# Shaping an antibody against a HIT domain protein

The surface this antibody covers is made of strands bearing hydrophobic side chains, bordered by loops and helices that mix charged and nonpolar groups. It belongs to a HIT domain-containing protein from Xanthomonadales, and the binder is an Fv, a pair of heavy and light variable domains.

Target sequence: MDANLFALVPTHHYAGIQGNCLVIPRGHYENVLDMPDELGREVFRATRRLAHAMLAAFGCEGISTRQHNGPAGNQDVWHYHLHVFPRYANDGLYGGQKVRYATEERIALAARLRAALP

Starting antibody: VH: DVQLQESGPGLVKPSQSLSLTCSVTGYSTNPFDEDSWIRQFPGNKLEWMGYIIDELEINFNPSLKSRFSITRDTSKNQFFLKLNSVTTEDTATYYCTRFNIFNPDENFWGQGTSVTVSS VL: DIQLTQTTSSLSASLGDRVTISCRASQDIYKNLNWYQQKPDGTVKLLIYYGSNRQSGVPSRFTASGSGRDYSLAISNLEQEDIATYFCQQFYGPPLTFGGGTKLEIK

Structure prediction before any mutation:
Amino acid sequence: MDANLFALVPTHHYAGIQGNCLVIPRGHYENVLDMPDELGREVFRATRRLAHAMLAAFGCEGISTRQHNGPAGNQDVWHYHLHVFPRYANDGLYGGQKVRYATEERIALAARLRAALP
Amino acid sequence: DVQLQESGPGLVKPSQSLSLTCSVTGYSTNPFDEDSWIRQFPGNKLEWMGYIIDELEINFNPSLKSRFSITRDTSKNQFFLKLNSVTTEDTATYYCTRFNIFNPDENFWGQGTSVTVSS
Amino acid sequence: DIQLTQTTSSLSASLGDRVTISCRASQDIYKNLNWYQQKPDGTVKLLIYYGSNRQSGVPSRFTASGSGRDYSLAISNLEQEDIATYFCQQFYGPPLTFGGGTKLEIK
Repeated sequence: MDANLFALVPTHHYAGIQGNCLVIPRGHYENVLDMPDELGREVFRATRRLAHAMLAAFGCEGISTRQHNGPAGNQDVWHYHLHVFPRYANDGLYGGQKVRYATEERIALAARLRAALP
Repeated sequence: DVQLQESGPGLVKPSQSLSLTCSVTGYSTNPFDEDSWIRQFPGNKLEWMGYIIDELEINFNPSLKSRFSITRDTSKNQFFLKLNSVTTEDTATYYCTRFNIFNPDENFWGQGTSVTVSS
Repeated sequence: DIQLTQTTSSLSASLGDRVTISCRASQDIYKNLNWYQQKPDGTVKLLIYYGSNRQSGVPSRFTASGSGRDYSLAISNLEQEDIATYFCQQFYGPPLTFGGGTKLEIK
């Protein structure tokens, strides 16, 4: 990952969609409107690397990215972050229930992704 | 009342390892807590040594690269510094800090612990 | 690495004065700058985060501004308790770095 960004497995996942990640800038930007173009390019690069790692490590059938910007865009955490999800046919991402990870599960998933990074 | 407290030896001999503990009270561990070590040399210069976020992301000052490690025990609400192969240039006051990247108003410092490296 | 320069290492001022402390970054840091107060006993407190936001409990006589590479901390109506060393710190990216500090003394 680039030095100005980090990625981590968050506290929750949607049922059936384990191994989701957040891509987060070290510096504080409330949402995409405040992001410098240069960091936006780094976010794209990091997302592509994570997507390849997810395909290799989890054997998923696709990748979705998601971000929420502004109140009408459903933003609830006011520090820019991008969600990256490994996807499977009929996995129900939209409308699925959130499930809390065990801490050791988060660590294991992160280790599998780190090992698969190109 | 949130309190961070550094503990460890105040005197270390050259070539040995320095180990410090930061104990946190009054604050339940939250996701994405960033725990850091910062040291202040004689003459007041501050140096960021490194951080650990939620056991998942570790970053550290390249100048300390192979000598420095940081670890965390969430069950005890503690985190740790280890600095190998110390020299007199590692004489400093060592501070621990806790920051949450999603709650920027929560920035806490320990009181600092003085460490002298001397034969 | 991003270097922060506080060109003034020491200031002397009288009670009730206004002083300004400057911090210049070696590159644009997009307001990712904190200001800290270190009391003579070594205690460090956050004063300003994200370039201009006062931490809860910090008196309104502390104000800060800046963008790009140039940042400043202003202290108005100086009081005895303001005797301290003031540091800027960037958090745009690692390694996280600090200014050299500005020591404020009251005549």

All structures, and all verdicts on whether a swap strengthens, weakens or preserves binding, are computed rather than measured.

Antibody residues are marked heavy or light, and the others are the target's. Numbering runs sequentially along each chain. Each design is built on and compared with the reference, the best design so far, initially the starting antibody.

## 1. Heavy N59D

Does the heavy N59D variant hold onto the target as well as before? No, it is predicted to hold on far less well.

The CDR-H2 asparagine only grazes A3, yet with a negatively charged aspartate there, the antibody cannot be placed reliably on the target. So faint a contact does not explain the loss.

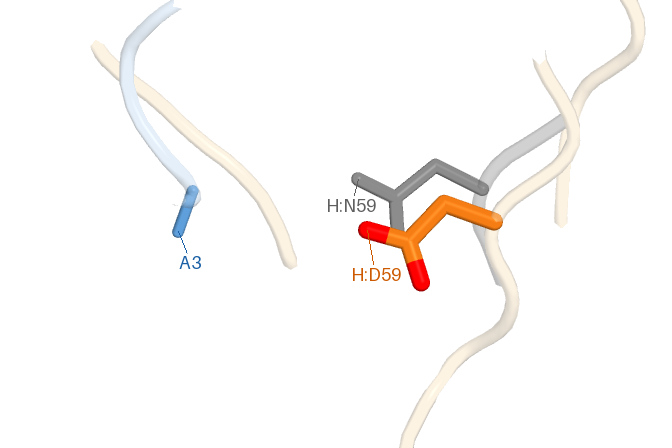
Heavy N59D near target A3, with the old side chain gray, the new one orange and the target blue. These views use one predicted model apiece and draw its polar contacts as dashes; the description keeps to bonds found in a majority of the models.

## 2. Light Y30W + N32R + Y92F

Would dropping light Y30W + N32R + Y92F from the panel mean missing a better binder? No, predicted binding declines sharply.

In CDR-L1, light Y30 rests against Y29 and P36, while light N32 hydrogen-bonds to Y29 and the H28 backbone. Light Y92, in CDR-L3, meets L39. The variant has no dependable pose. A long arginine may not reproduce asparagine's close hydrogen bonds, but any of the swaps could be responsible.

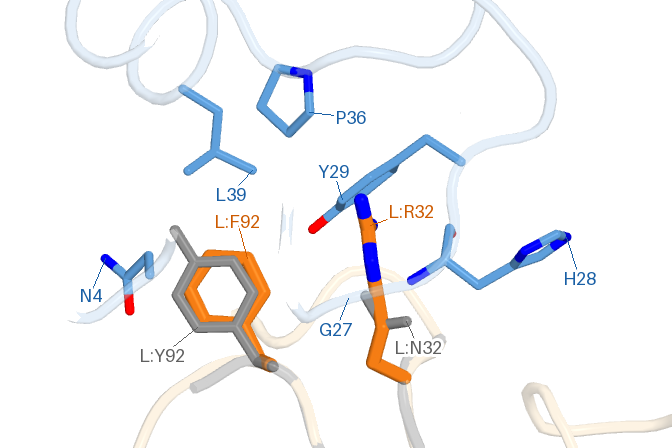
Light N32R and Y92F laid onto the earlier pose, with target N4, G27, H28, Y29, P36 and L39.

## 3. Light G93S + P94L

Where does light G93S + P94L belong: stronger binder, weaker binder or no change? No change is predicted, so the reference stays.

In CDR-L3, serine hydrogen-bonds to N4, which glycine only brushed. Leucine replaces proline's contact with A3 by a backbone hydrogen bond and leans on R26, which also gains a hydrogen bond from heavy Y51. Extra contacts need not improve a design.

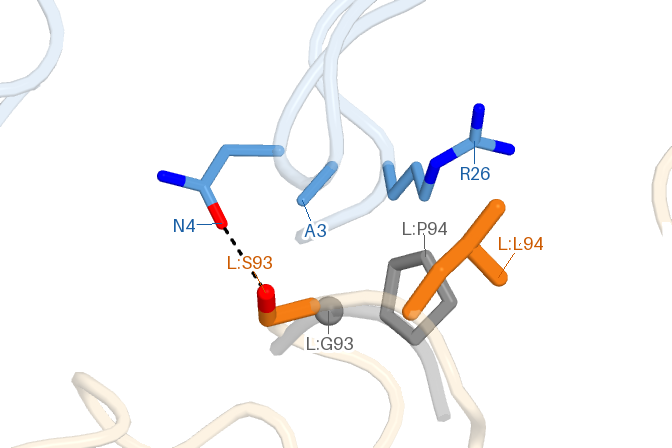
Light G93S and P94L beside target A3, N4 and R26.

## 4. Heavy E55D + heavy F99Y + light Y30R

Is heavy E55D + heavy F99Y + light Y30R a help, a hindrance or neither? A large hindrance to predicted binding.

Heavy E55 (CDR-H2) and heavy F99 (CDR-H3) scarcely reach T103 and R26, respectively, whereas light Y30 lies against Y29 and P36. Losing that aromatic ring is a plausible cause, though the swap is not isolated and the new pose is uncertain.

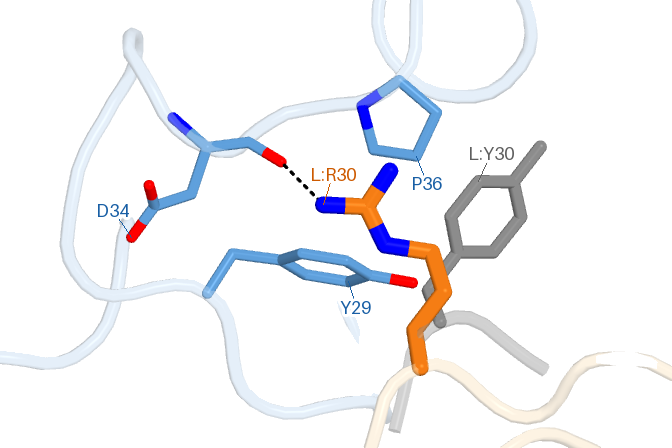
Light Y30R beside target Y29, D34 and P36.

## 5. Heavy P31E + I53L

Would heavy P31E + I53L bind less well than the reference? No, it is predicted to bind better, and it becomes the reference.

In CDR-H1, proline simply touches T11. Glutamate lies along P10 and T11 and hydrogen-bonds to the threonine's side chain and backbone, which proline's ring cannot do. In CDR-H2, leucine keeps isoleucine's contact with F6 and adds L8. Neighbors adjust, with heavy L56 leaving R106 and I107 for A110. Either swap could supply the gain.

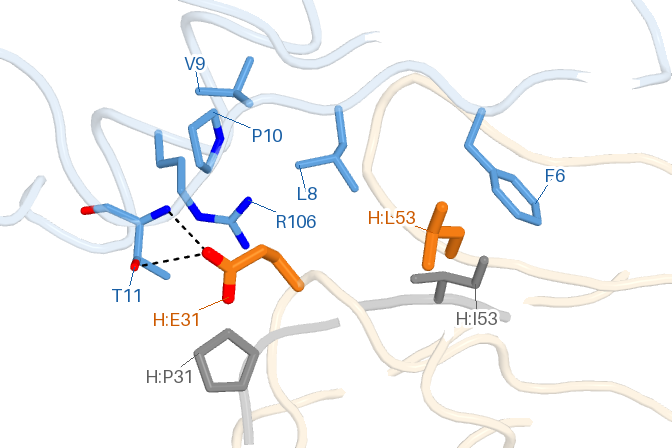
Heavy P31E and I53L with target F6, L8, V9, P10, T11 and R106.

## 6. Heavy L56I

What happens to binding with heavy L56I? It is predicted to weaken.

This CDR-H2 leucine sits against A110 and R114 on a target helix. Isoleucine keeps only R114, and heavy E57 loses its hydrogen bond to the A7 backbone. Branching closer to the backbone may fit this site less well.

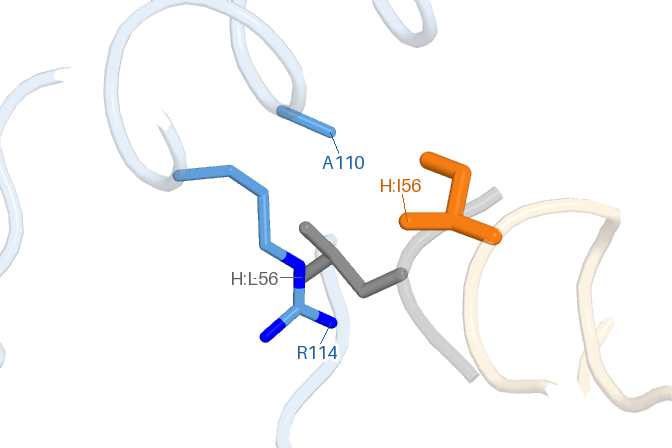
Heavy L56I near target A110 and R114, with the old binder laid onto the new pose.

## 7. Heavy E34Y + heavy D54S + light G93S

Does heavy E34Y + heavy D54S + light G93S keep its grip on the target? No, its modelled grip is much weaker.

The swaps remove the acidic partners from the salt bridges of heavy E34 (CDR-H1) with R26 and heavy D54 with R106. Light G93 has little contact to lose. No trustworthy pose emerges, and this design alone cannot show whether either bridge matters.

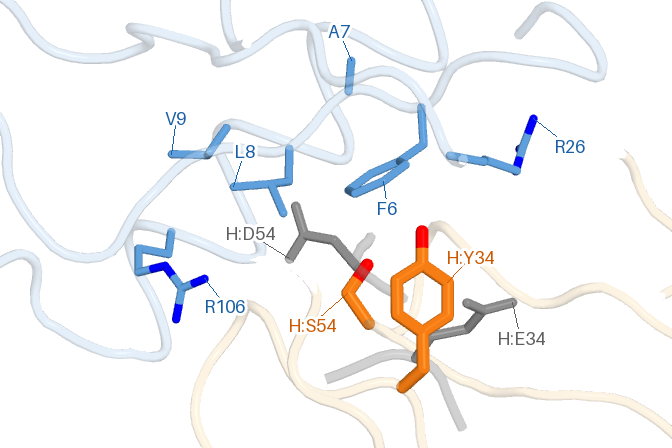
Heavy E34Y and D54S with target F6, A7, L8, V9, R26 and R106.

## 8. Heavy Y51R + heavy F102L + light Y30F

Would leaving out heavy Y51R + heavy F102L + light Y30F cost us a better binder? No, computed binding falls steeply.

In the reference, heavy Y51 (CDR-H2) meets F6, heavy F102 (CDR-H3) nestles among I24, V77, H79 and H81, and light Y30 covers Y29 and P36. With all these aromatics altered, the antibody's placement is uncertain and their effects cannot be separated.

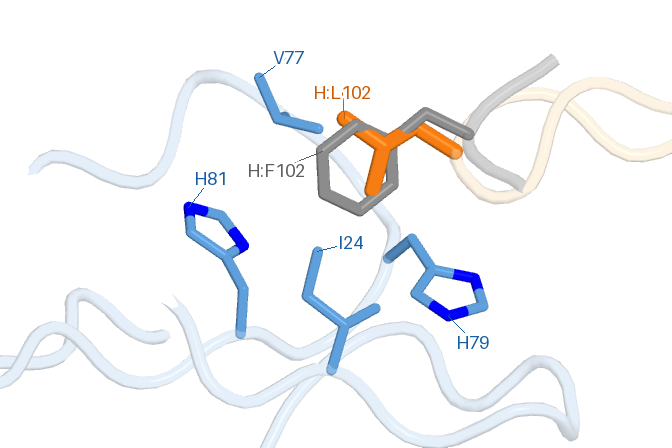
Heavy F102L among target I24, V77, H79 and H81.

## 9. Heavy D54S

Which bin fits heavy D54S alone: stronger, weaker or unchanged? Stronger, by prediction, and it becomes the reference.

Aspartate touches L8 and pairs with R106, while serine makes no lasting target contact, so these contacts do not explain the gain. Perhaps a small neutral residue lets CDR-H2 settle more comfortably. The result also shifts suspicion in design 7 toward heavy E34Y.

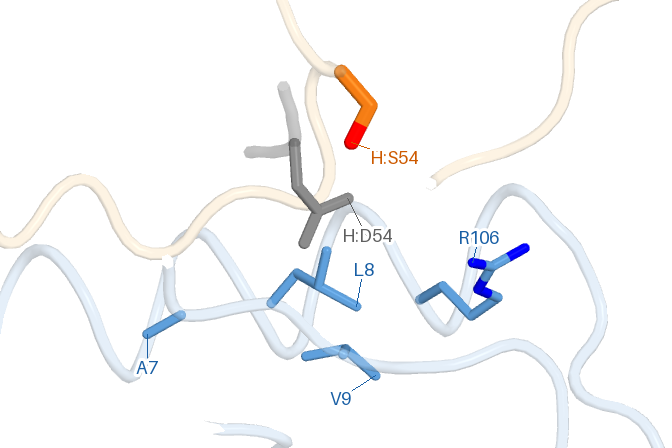
Heavy D54S near target A7, L8, V9 and R106.

## 10. Light Y92H

What is the verdict on light Y92H: help, hindrance or neither? Neither, according to the prediction, and the swap is not kept.

In this reference, the tyrosine only skims N4, R26, G27, Y29 and E38. Histidine skims all but E38, so another polar ring seems adequate here.

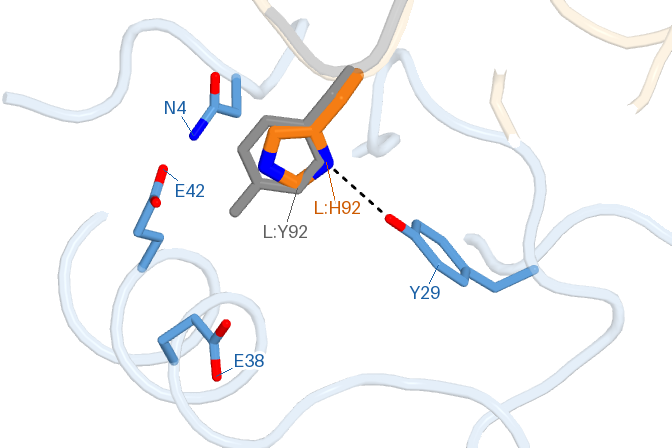
Light Y92H near target N4, Y29, E38 and E42.

## 11. Light Y92V + P94L

Would light Y92V + P94L bind less well than the reference? Yes, it is expected to bind less well.

Valine, like tyrosine, makes only glancing contacts, and leucine again adds a backbone hydrogen bond with A3 and contact with R26. However, light F91 loses G27 and heavy E55 loses I107. Since light P94L is tolerated in design 3, removing the ring may be the cost, although this pairing cannot prove it.

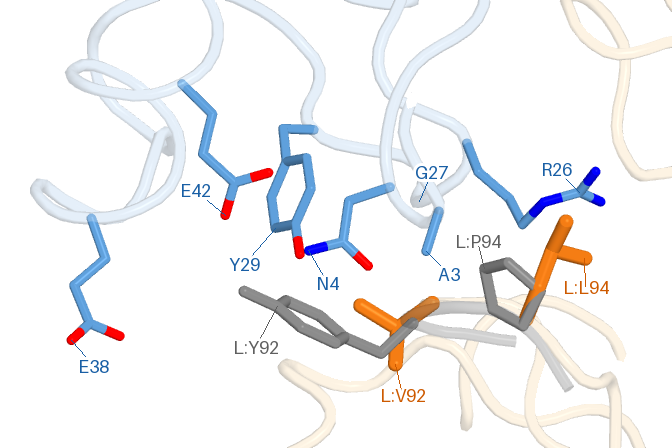
Light Y92V and P94L with target A3, N4, R26, G27, Y29, E38 and E42.

## 12. Heavy L56I + light P94L

How does binding respond to heavy L56I + light P94L? It gets much weaker in the prediction.

Here heavy L56 lies against R106 and I107 and shares a backbone hydrogen bond with V9. Isoleucine moves to A110 and R114. The light swap trades A3 for R26, and light Y50, in CDR-L2, loses its hydrogen bond to H28. Design 6 suggests the isoleucine contributes, but it may not account for the whole drop.

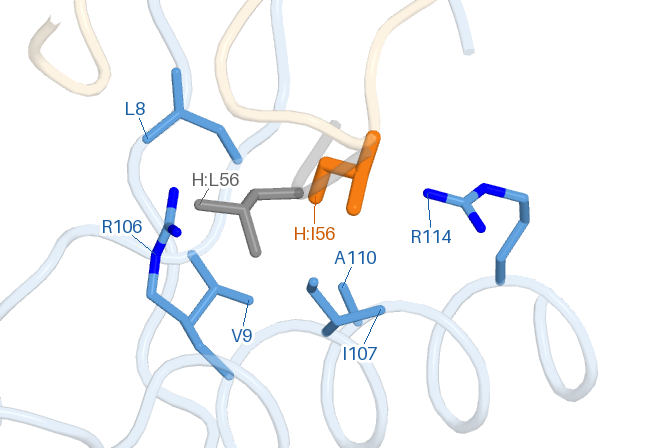
Heavy L56I with target L8, V9, R106, I107, A110 and R114.

## 13. Heavy Y51G + E57T + I58R

Does heavy Y51G + E57T + I58R still hold the target as well? Yes, and it is predicted to hold even better, making it the reference.

CDR-H2 rearranges its contacts. Glycine gives up tyrosine's contact with F6, and arginine lets go of isoleucine's partners A7, L8, L113 and L117. Where heavy E57 had a backbone hydrogen bond to R114, threonine covers F6 and hydrogen-bonds to the A7 backbone. Heavy S54 now bonds to that backbone too. Short hydroxyl side chains may suit this strand, but no swap can be credited alone.

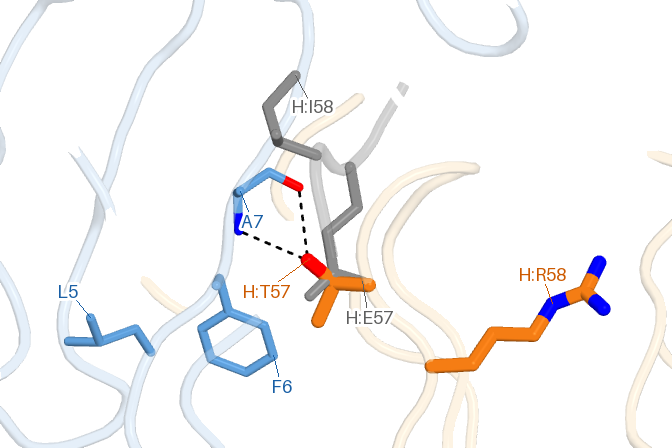
Heavy E57T and I58R near target L5, F6 and A7, with the old binder laid onto the new pose.

## 14. Heavy E55L

Would skipping heavy E55L mean overlooking a better binder? No, predicted binding is about the same, and the reference stays.

Glutamate touches A110 and makes a backbone hydrogen bond to R114. Leucine rests on A110 and A111 instead, apparently an even exchange of polar for nonpolar contact.

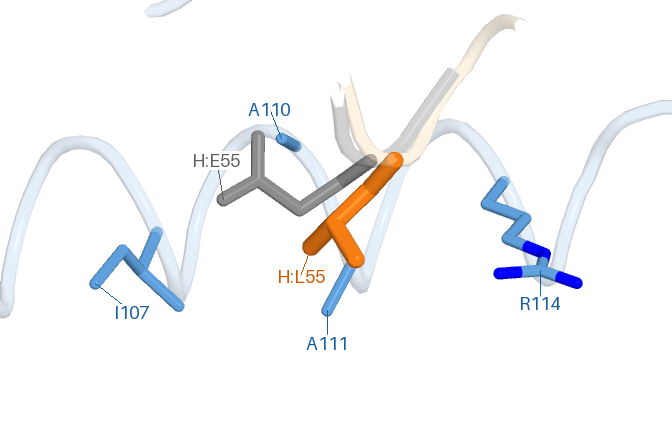
Heavy E55L beside target I107, A110, A111 and R114.

## 15. Heavy E34A + light Y92F

Does heavy E34A + light Y92F sort as stronger, weaker or unchanged? Far weaker, as computed.

Alanine keeps glutamate's contact with F6 but cannot form its salt bridge with R26. The light swap moves the ring from L39 to Y29, and hydrogen bonds from light Y30 to E38 and light Y50 to H28 disappear. The lost bridge is a likely cause, consistent with design 7, though light Y92F may contribute.

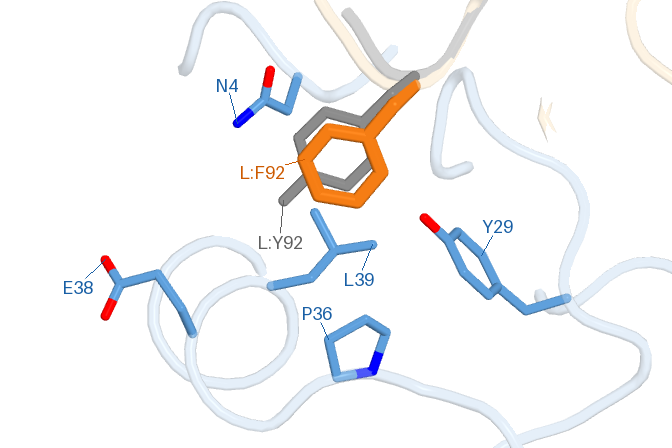
Light Y92F with target N4, Y29, P36, E38 and L39.

## 16. Heavy F102R

What happens to binding if we go with heavy F102R? Predicted binding gets weaker.

Arginine retains V77 and H79 but loses phenylalanine's contacts with I24 and H81, and heavy I101 loses its backbone hydrogen bond to H79. A flexible, charged side chain probably fills this partly hydrophobic site less well than a flat ring.

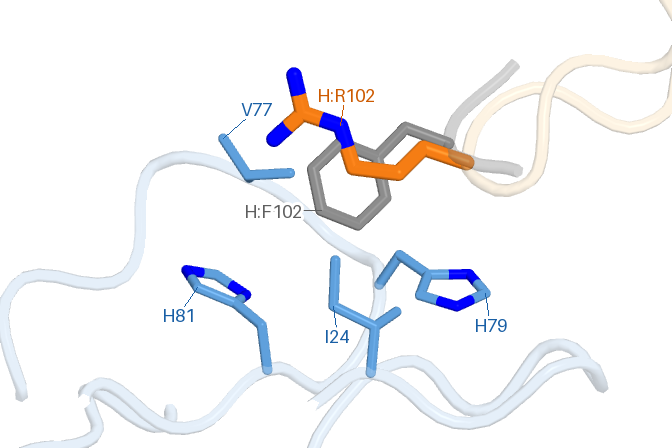
Heavy F102R among target I24, V77, H79 and H81.

## What this target wants from a binder

The best overall is design 13, carrying heavy P31E + Y51G + I53L + D54S + E57T + I58R and an unchanged light chain. It is predicted to bind far better than the start, with a confidently modelled interface.

Final antibody: VH: DVQLQESGPGLVKPSQSLSLTCSVTGYSTNEFDEDSWIRQFPGNKLEWMGGILSELTRNFNPSLKSRFSITRDTSKNQFFLKLNSVTTEDTATYYCTRFNIFNPDENFWGQGTSVTVSS VL: DIQLTQTTSSLSASLGDRVTISCRASQDIYKNLNWYQQKPDGTVKLLIYYGSNRQSGVPSRFTASGSGRDYSLAISNLEQEDIATYFCQQFYGPPLTFGGGTKLEIK

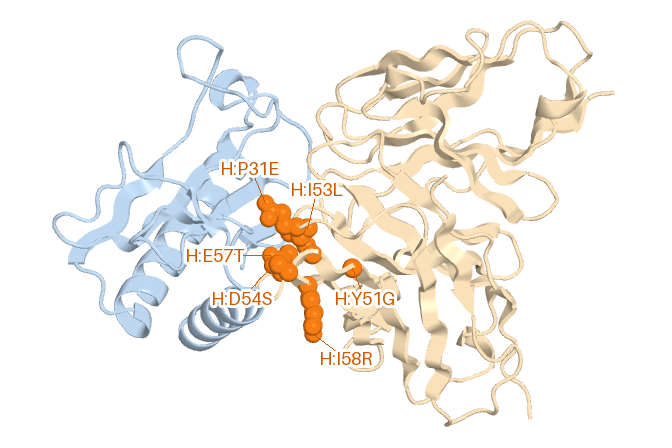
The final complex, with the target pale blue, the binder pale orange and side chains that differ from the start as orange spheres.

The predictions favor hydrophobic cover for the strand residues F6, L8, L22 and I24, supplied by heavy F32, L53 and I101. Single swaps support leucine over isoleucine at heavy 56, phenylalanine over arginine at heavy 102, and serine over aspartate at heavy 54.

Combined swaps suggest, less directly, glutamate at heavy 34 for R26, a hydrogen-bond acceptor at heavy 31 for T11, and threonine at heavy 57 for the A7 backbone. They also favor keeping light Y30 and N32 against the loop around Y29.

There appears to be room for leucine at heavy 55 or histidine at light 92. The predictions argue against aspartate at heavy 59, where asparagine ends up hydrogen-bonded to R26. They also caution against treating all salt bridges alike: the one to R26 looks worth protecting, while the one from heavy D54 to R106 can go.